# Fitting a minibinder to a basic surface on a terminase small subunit

Arginine and lysine pose a double problem at an interface. Their charged tips need polar partners to replace the water they lose, while their long hydrocarbon stems offer nonpolar surface. Both residues are plentiful at the site considered here, a patch of helices and loops on the terminase small subunit from Bifidobacterium.

Target sequence: MSLPNSGYDGKPPRFPLADYRIENVTNDDGRVYDEEGSQSFKRRERKLWRELWKTSQACAWSLPQYQYMVYDVAMYCRLMVISETSTAKAADRALIPRYADRIGMSAAGLASLGWKIAPDEFAQRRMERDITEQQANGDGMTVRKRRLRAS

Starting minibinder, 82 residues: SLEEQLKEVLGEKAEQINGPTEMKVPSEKYGGYIAFSLDIYSDDEEEYTIWWVNPDNELDSELLADFKDADKAIEKLKEILQ

In silico complex, binder last:
Amino acid sequence: MSLPNSGYDGKPPRFPLADYRIENVTNDDGRVYDEEGSQSFKRRERKLWRELWKTSQACAWSLPQYQYMVYDVAMYCRLMVISETSTAKAADRALIPRYADRIGMSAAGLASLGWKIAPDEFAQRRMERDITEQQANGDGMTVRKRRLRAS
Amino acid sequence: SLEEQLKEVLGEKAEQINGPTEMKVPSEKYGGYIAFSLDIYSDDEEEYTIWWVNPDNELDSELLADFKDADKAIEKLKEILQ
Repeated sequence: MSLPNSGYDGKPPRFPLADYRIENVTNDDGRVYDEEGSQSFKRRERKLWRELWKTSQACAWSLPQYQYMVYDVAMYCRLMVISETSTAKAADRALIPRYADRIGMSAAGLASLGWKIAPDEFAQRRMERDITEQQANGDGMTVRKRRLRAS
Repeated sequence: SLEEQLKEVLGEKAEQINGPTEMKVPSEKYGGYIAFSLDIYSDDEEEYTIWWVNPDNELDSELLADFKDADKAIEKLKEILQ
């Protein structure tokens, strides 16, 4: 499957994971919720989520047959943000390549999934035409209208 | 506060999803849930999104509206829940 090198221009789906909680150990071996740290993590995570959904791979993730990958993309996003912290563990960093492969964010992953990032505008125009034809046949707009109209 | 405004608009059946400003309410009118989400990217960049969500598959959701202004987002949410 050929993916446009211009990337995905739709909106990201709703982030599917519960907020990451940061807790700090006190001198008394207690745990205190770090609200400021947790909110900073969430901002970084959502910023990265938005950037991931601009990639060529997001054109594939937006297709119904690949919707199941959205949880894996979210896990990848979270692990990437965790890896930016001074407390990141080697085990966390080791998971990143596995998720990257699963979601097509590596050369090996692209090959295994049969995905290619198109080098030219012609391939981009073909993908855009196919998406437009799918929308014209009612995949997104018709489903939205039917669900709302049933009320 | 935004949290208080959301609870007032969404009502007693509102359920917090991922934080105090991400909440959902069952929709008898549409089935499933109507969800309101706030994403903050920086001090000056926020995004408010309203979704329909399939209760049997949270990945099956539809973006109903998005705004950068909280007041406009709350007004749209009121309209959707009418």

All structures and binding effects were computed rather than measured, and may be mistaken. Target residues are labelled as such; all others belong to the binder.

In the starting model, E47 and D66 formed salt bridges with target K11, E22 and E58 with target R14, D39 with target R46, and E45 with target R50. I40, Y41, W51 and L63 rested against basic side chains, while L59 lay against target Q67, V70 and Y71. Each trial modified the best design so far, called the parent.

## Trial 1: E47M+L64F

E47M+L64F was predicted to weaken binding. Methionine removed the strand 3 carboxylate that had paired with target K11, while phenylalanine enlarged a strand 4 residue with no stable target contact. The variant could not be placed reliably, so the lost charge pair was only a plausible cause.

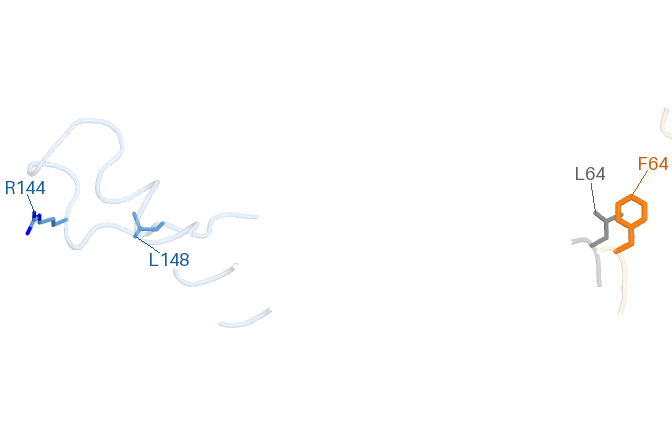
L64F is shown with target R144 and L148, with the old side chain gray, the new one orange and target residues blue, as in every close-up. The close-ups each come from a single predicted structure, whose polar contacts are dashed; only those that persist from model to model count as bonds in the text.

## Trial 2: N18D+E62K

Against the target, the N18D+E62K variant was predicted to perform worse than the parent. Loop residue N18 had hydrogen-bonded to the backbone of target L17; aspartate instead paired with target R46, in a different binding orientation. On strand 4, K62 lost the glutamate's faint contacts and added positive charge, which may have suited this basic target poorly.

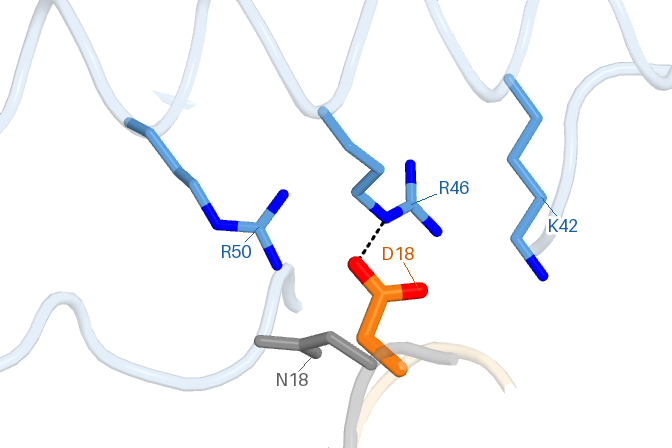
N18D is shown with target K42, R46 and R50, with the old binder superimposed on the new pose.

## Trial 3: D39E+N57L

The computed effect of D39E+N57L on binding was detrimental. The longer acid on strand 2 still paired with target R46, while loop residue 57 lost a marginal contact with target Q67. The binder shifted, separating N18 from the target L17 backbone and ending the packing of L59 against target Q67. A new bridge from E45 to target K47 apparently did not compensate.

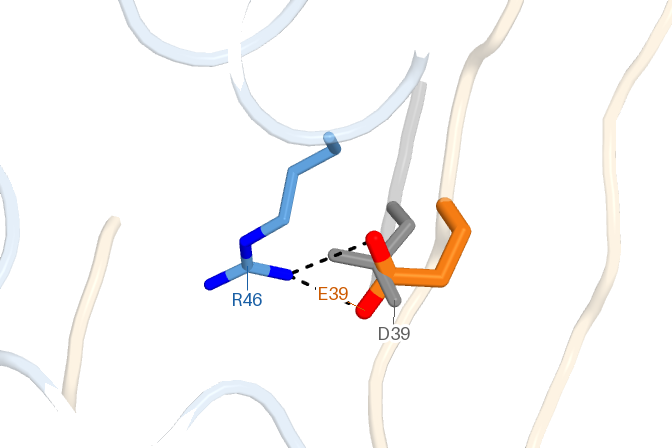
D39E is shown with target R46.

## Trial 4: E45A+E62Q

E45A+E62Q weakened predicted binding. Alanine deleted the strand 3 salt bridge to target R50, glutamine lost glancing contacts with target V143, R144 and R147, and N18 lost its hydrogen bond. Removing two negative charges probably reduced attraction to the site, although their effects could not be separated.

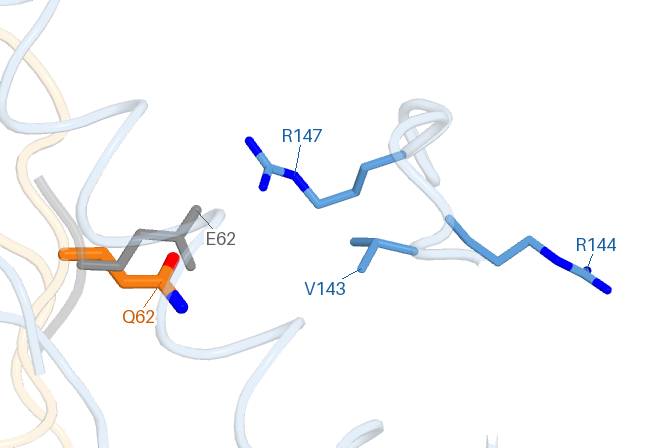
E62Q is shown with target V143, R144 and R147.

## Trial 5: E22Y+K29S

The E22Y+K29S variant was predicted to bind less well than the parent. Tyrosine replaced a loop salt bridge to target R14 with packing and a hydrogen bond, perhaps a poor exchange for a full charge. In another loop, S29 lost a slight contact with target S151, and N18 again released the target backbone.

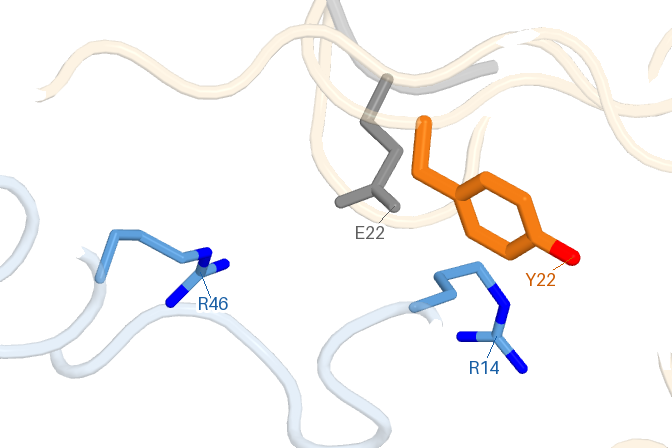
E22Y is shown with target R14 and R46.

## Trial 6: S37E+L59I

The predicted effect of S37E+L59I on binding was favorable, and the variant replaced the starting design as parent. On strand 2, serine had only grazed target R14, whereas glutamate lay against it and formed a salt bridge. Loop residue I59 retained the packing against target Q67, V70 and Y71, though without the backbone hydrogen bond to target Q67 in this model.

As the binder shifted, E22 moved from target R14 to target K42, and N18 hydrogen-bonded to target D19. The added charge pair offered the simplest explanation, but neither substitution was tested alone.

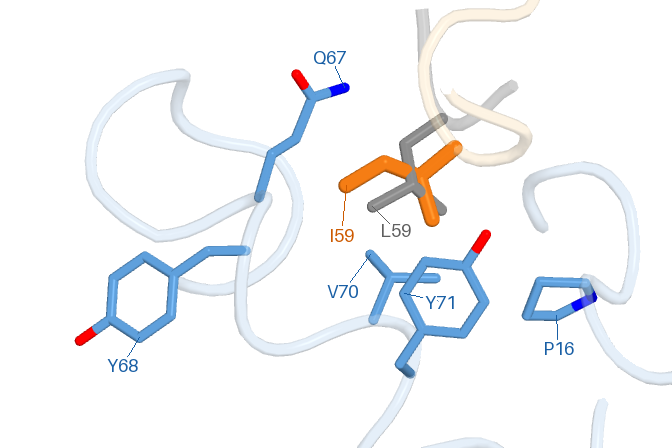
L59I is shown with target P16, Q67, Y68, V70 and Y71.

## Trial 7: G31V+S61R

G31V+S61R was predicted to weaken binding greatly, and no dependable complex emerged. S61, on strand 4, had sat near target R14, so arginine may have introduced repulsion. G31 had no stable target contact, but a branched valine could have strained strand 2.

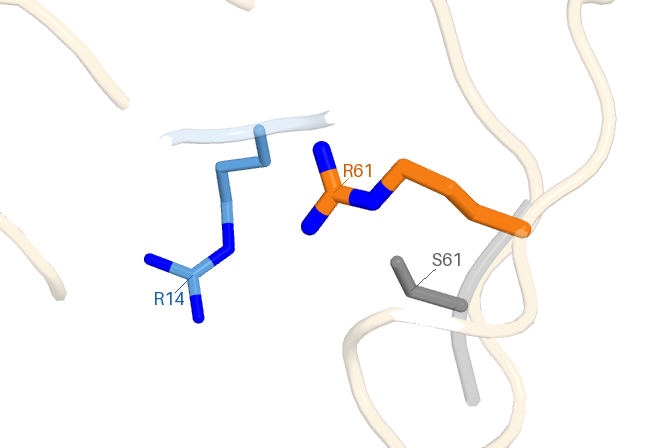
S61R is shown with target R14.

## Trial 8: E22I+E47M

Against the target, E22I+E47M performed worse than the parent in the calculations. The nonpolar replacements gave up salt bridges to target K42 and K11, respectively. The binder shifted and other acids found new partners, but this apparently failed to make up for the two missing carboxylates.

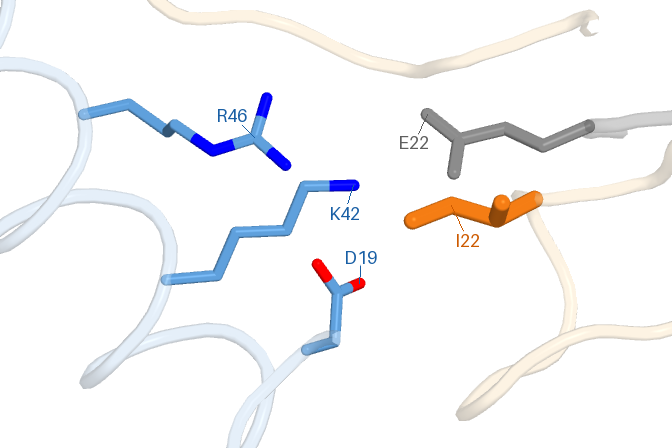
E22I is shown with target D19, K42 and R46.

## Trial 9: L38I+E58K

The modelled effect of L38I+E58K on binding was detrimental. Reversing the charge at loop position 58 abolished its bridge to target R14, while residue 38 on strand 2 remained peripheral. In the shifted complex, E22 left target K42 for target R14. The reversal seemed a likelier cause than the exchange of aliphatic isomers.

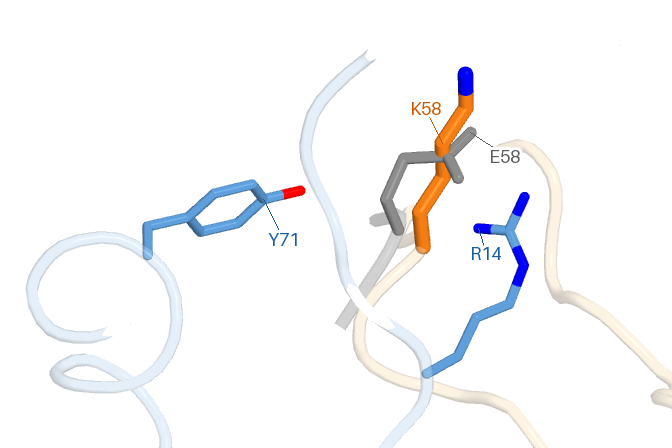
E58K is shown with target R14 and Y71.

## Trial 10: E62Y+D66K

E62Y+D66K weakened computed binding. Both positions lay on strand 4, but neither glutamate nor tyrosine at 62 engaged the target consistently. D66 had paired with target K11, so lysine placed two positive charges together, probably turning attraction into repulsion.

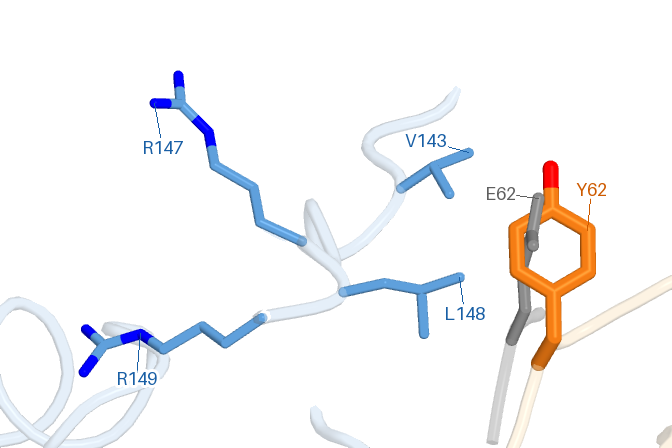
E62Y is shown with target V143, R147, L148 and R149.

## Trial 11: N18K+E37R

The N18K+E37R variant was predicted to perform far worse than the parent. R37 still lay against target R14 but could not form a salt bridge with it. K18 hydrogen-bonded to the backbone of target F15 and L17, yet brought its charge close to target R14 and R46. E22 also lost target K42. Unfavorable electrostatics probably outweighed the new hydrogen bonds.

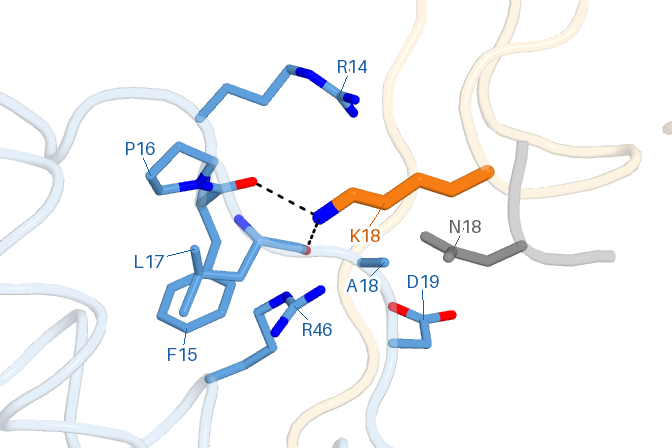
N18K is shown with target R14 through D19 and target R46.

## Trial 12: E22M+E45M

The predicted effect of E22M+E45M on binding was strongly detrimental. Methionine is long and flexible like glutamate, but uncharged, and these positions lost their bridges to target K42 and R50. E47 took over target R50, while N18 lost its hydrogen bonds to target D19. The result suggested that reach alone could not replace charge.

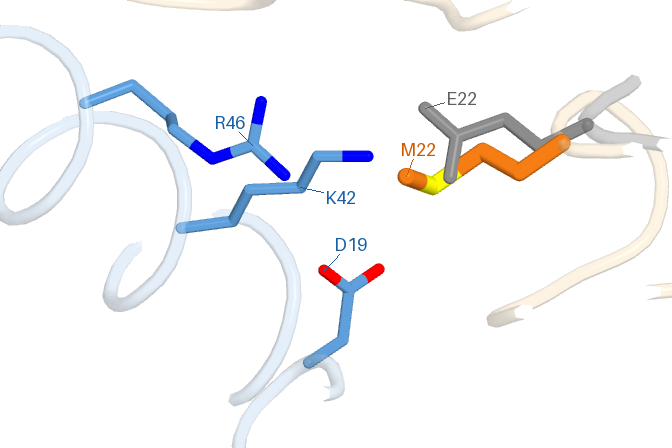
E22M is shown with target D19, K42 and R46.

## Trial 13: N18G+E45D

N18G+E45D improved predicted binding, and both substitutions were carried forward. Glycine surrendered the hydrogen bonds to target D19, and aspartate preserved the bridge to target R50, so the contacts did not explain the gain. Glycine might have relaxed the loop, or the shorter acid might have lost less freedom on pairing.

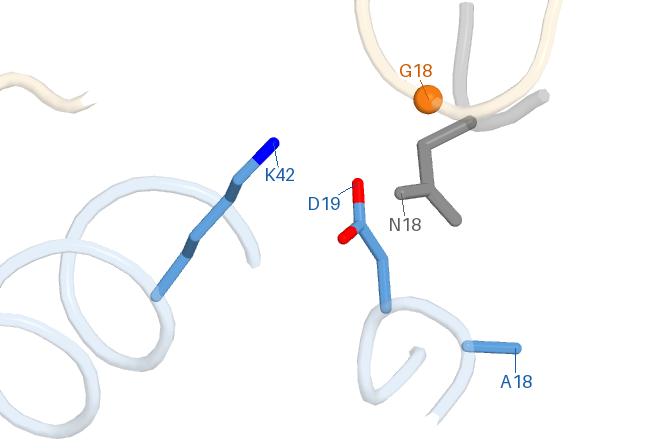
N18G is shown with target A18, D19 and K42.

## Trial 14: Y41D+W51L

Against the target, the Y41D+W51L variant was computed to perform far worse than the parent. Y41 on strand 2 had covered target R46, K47 and R50, and W51 on strand 3 had covered target P13 and R14. Aromatic rings offer broad faces to proline and to long basic side chains. Losing that surface may explain why no reliable binding arrangement was found, despite the added negative charge.

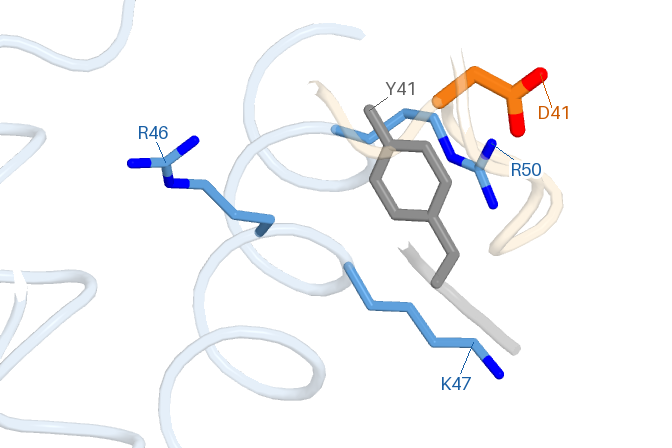
Y41D is shown with target R46, K47 and R50, with the variant superimposed on the earlier design's pose.

## Trial 15: S61N+L63P

The computed effect of S61N+L63P on binding was favorable, and this strand 4 variant became the parent. S61 had made a backbone hydrogen bond to target K145; asparagine instead rested against target R14 and hydrogen-bonded to its backbone. Proline kept the contact with target K11, which gained packing from T49 and W51 and a hydrogen bond from T49. A closer fit around this target loop probably accounted for the pair's benefit.

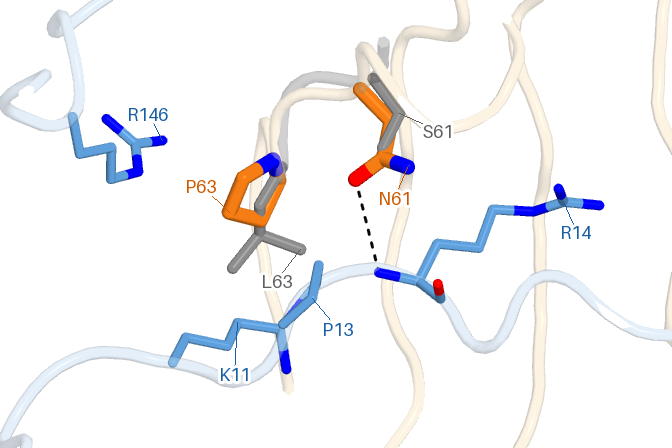
S61N+L63P is shown with target K11, P13, R14 and R146.

## Trial 16: G19I+S42D

G19I+S42D had essentially no effect on predicted binding, so the parent was retained. Loop residue I19 only brushed target K42. On strand 2, D42 gained a salt bridge to target K47, but Y41 stopped packing against that lysine, and the two changes may have cancelled.

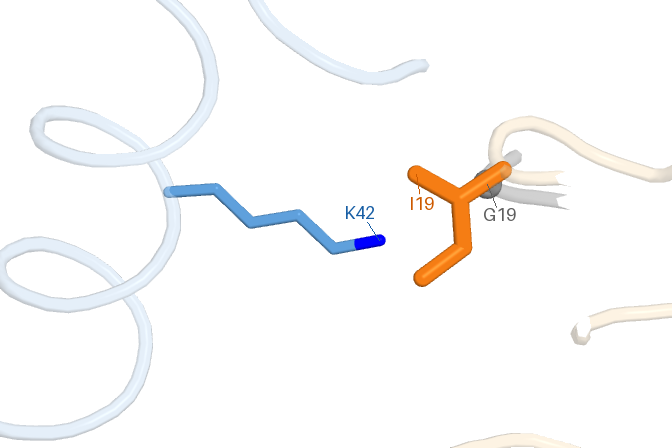
G19I is shown with target K42.

## Trial 17: E22Y+P63D

The E22Y+P63D variant was predicted to bind far less well than the parent. Tyrosine removed the acid paired with target K42, and aspartate replaced the proline ring lying against target K11. Either loss could have mattered, but the modelled complex was too uncertain to reveal new contacts.

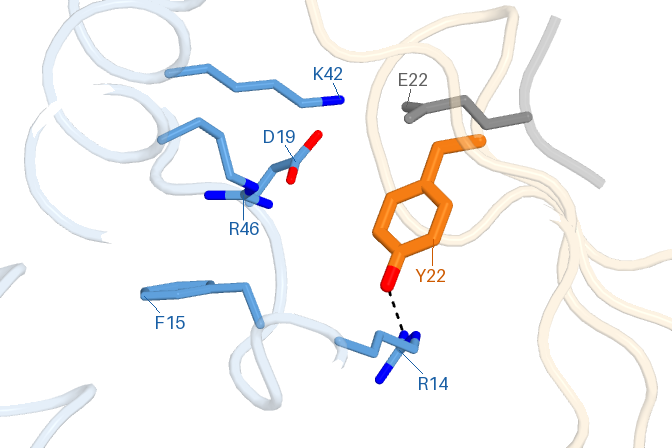
E22Y is shown with target R14, F15, D19, K42 and R46.

## Trial 18: V53Y+I59M

The modelled effect of V53Y+I59M on binding was strongly detrimental. On strand 3, tyrosine pressed against target R14, which valine had scarcely reached, and E58 lost its bridge to that arginine. M59 contacted target P16, V70 and Y71 but lost target Q67, including a backbone hydrogen bond that I59 had by then recovered. The new shapes may have disturbed the loop carrying residues 58 and 59.

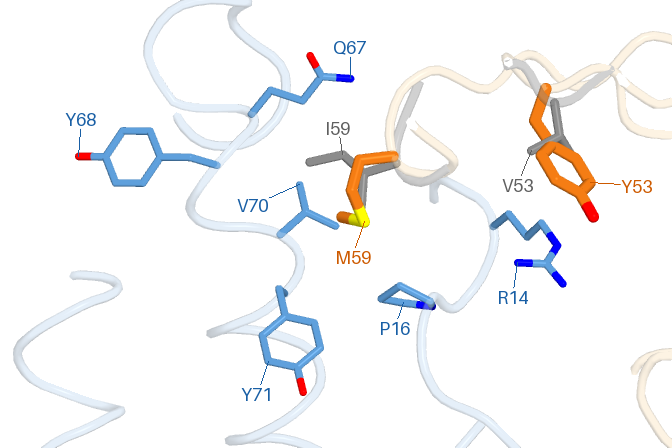
V53Y+I59M is shown with target R14, P16, Q67, Y68, V70 and Y71.

## Trial 19: V53I+L64I

V53I+L64I left predicted binding about the same and was not retained. I53 gained packing against target R14 and I59 against target P16, while residue 64 still lacked a stable contact. The E58 bridge and the I59 backbone hydrogen bond disappeared, possibly offsetting those gains. Because both had also vanished in trial 18, their loss alone seemed insufficient to explain that large decline.

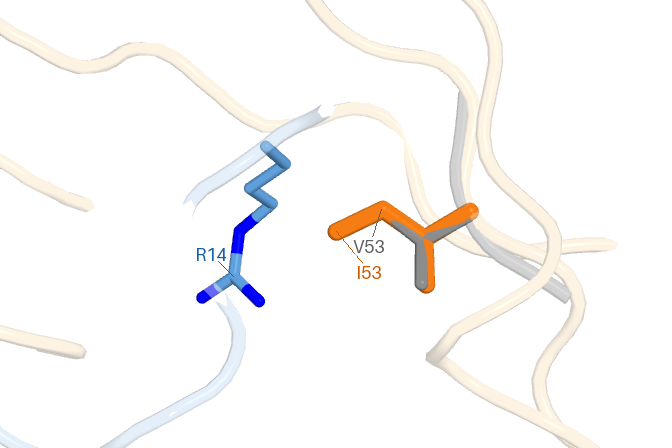
V53I is shown with target R14.

## The final design

The best design came from trial 15 and carried N18G+S37E+E45D+L59I+S61N+L63P. It was predicted to bind far better than the starting design, with a confidently modelled interface.

Final sequence: SLEEQLKEVLGEKAEQIGGPTEMKVPSEKYGGYIAFELDIYSDDDEEYTIWWVNPDNEIDNEPLADFKDADKAIEKLKEILQ

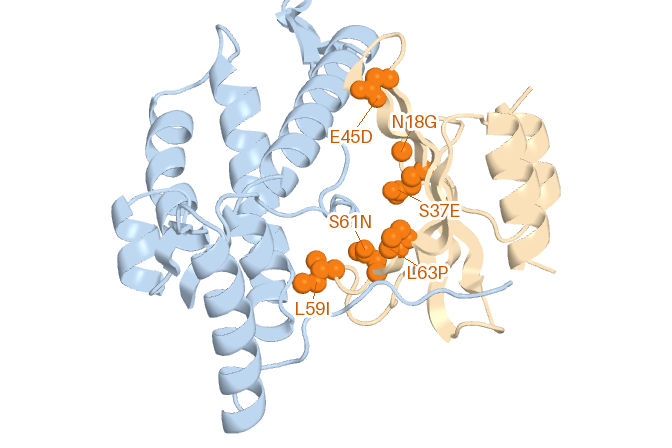
The whole final complex is shown with the target pale blue, the binder pale orange and side chains that differ from the start as orange spheres.

## What this target wants from a binder

The predictions favored carboxylates placed opposite the site's positive charges: E47 and D66 for target K11, E37 and E58 for target R14, E22 for target K42, D39 for target R46, and D45 for target R50.

Among these acids, they favored broad aromatic rings at 41 and 51, and aliphatic side chains at 40, against target R43, and at 59, against target Q67, V70 and Y71. Around target K11 and R14, the preferred combination was hydrogen bonding from T49 and N61 with packing from P63. Position 18 needed no side chain in the best design. Since substitutions came in pairs, these individual preferences remained inferences.

The predictions disfavored variants that added lysine or arginine near the basic patch, neutralized paired acids, removed both aromatic rings, or combined tyrosine at 53 with methionine at 59. An extra acid did not guarantee a gain: the favored designs paired the charged tips of the target's side chains while preserving the packing along their stems.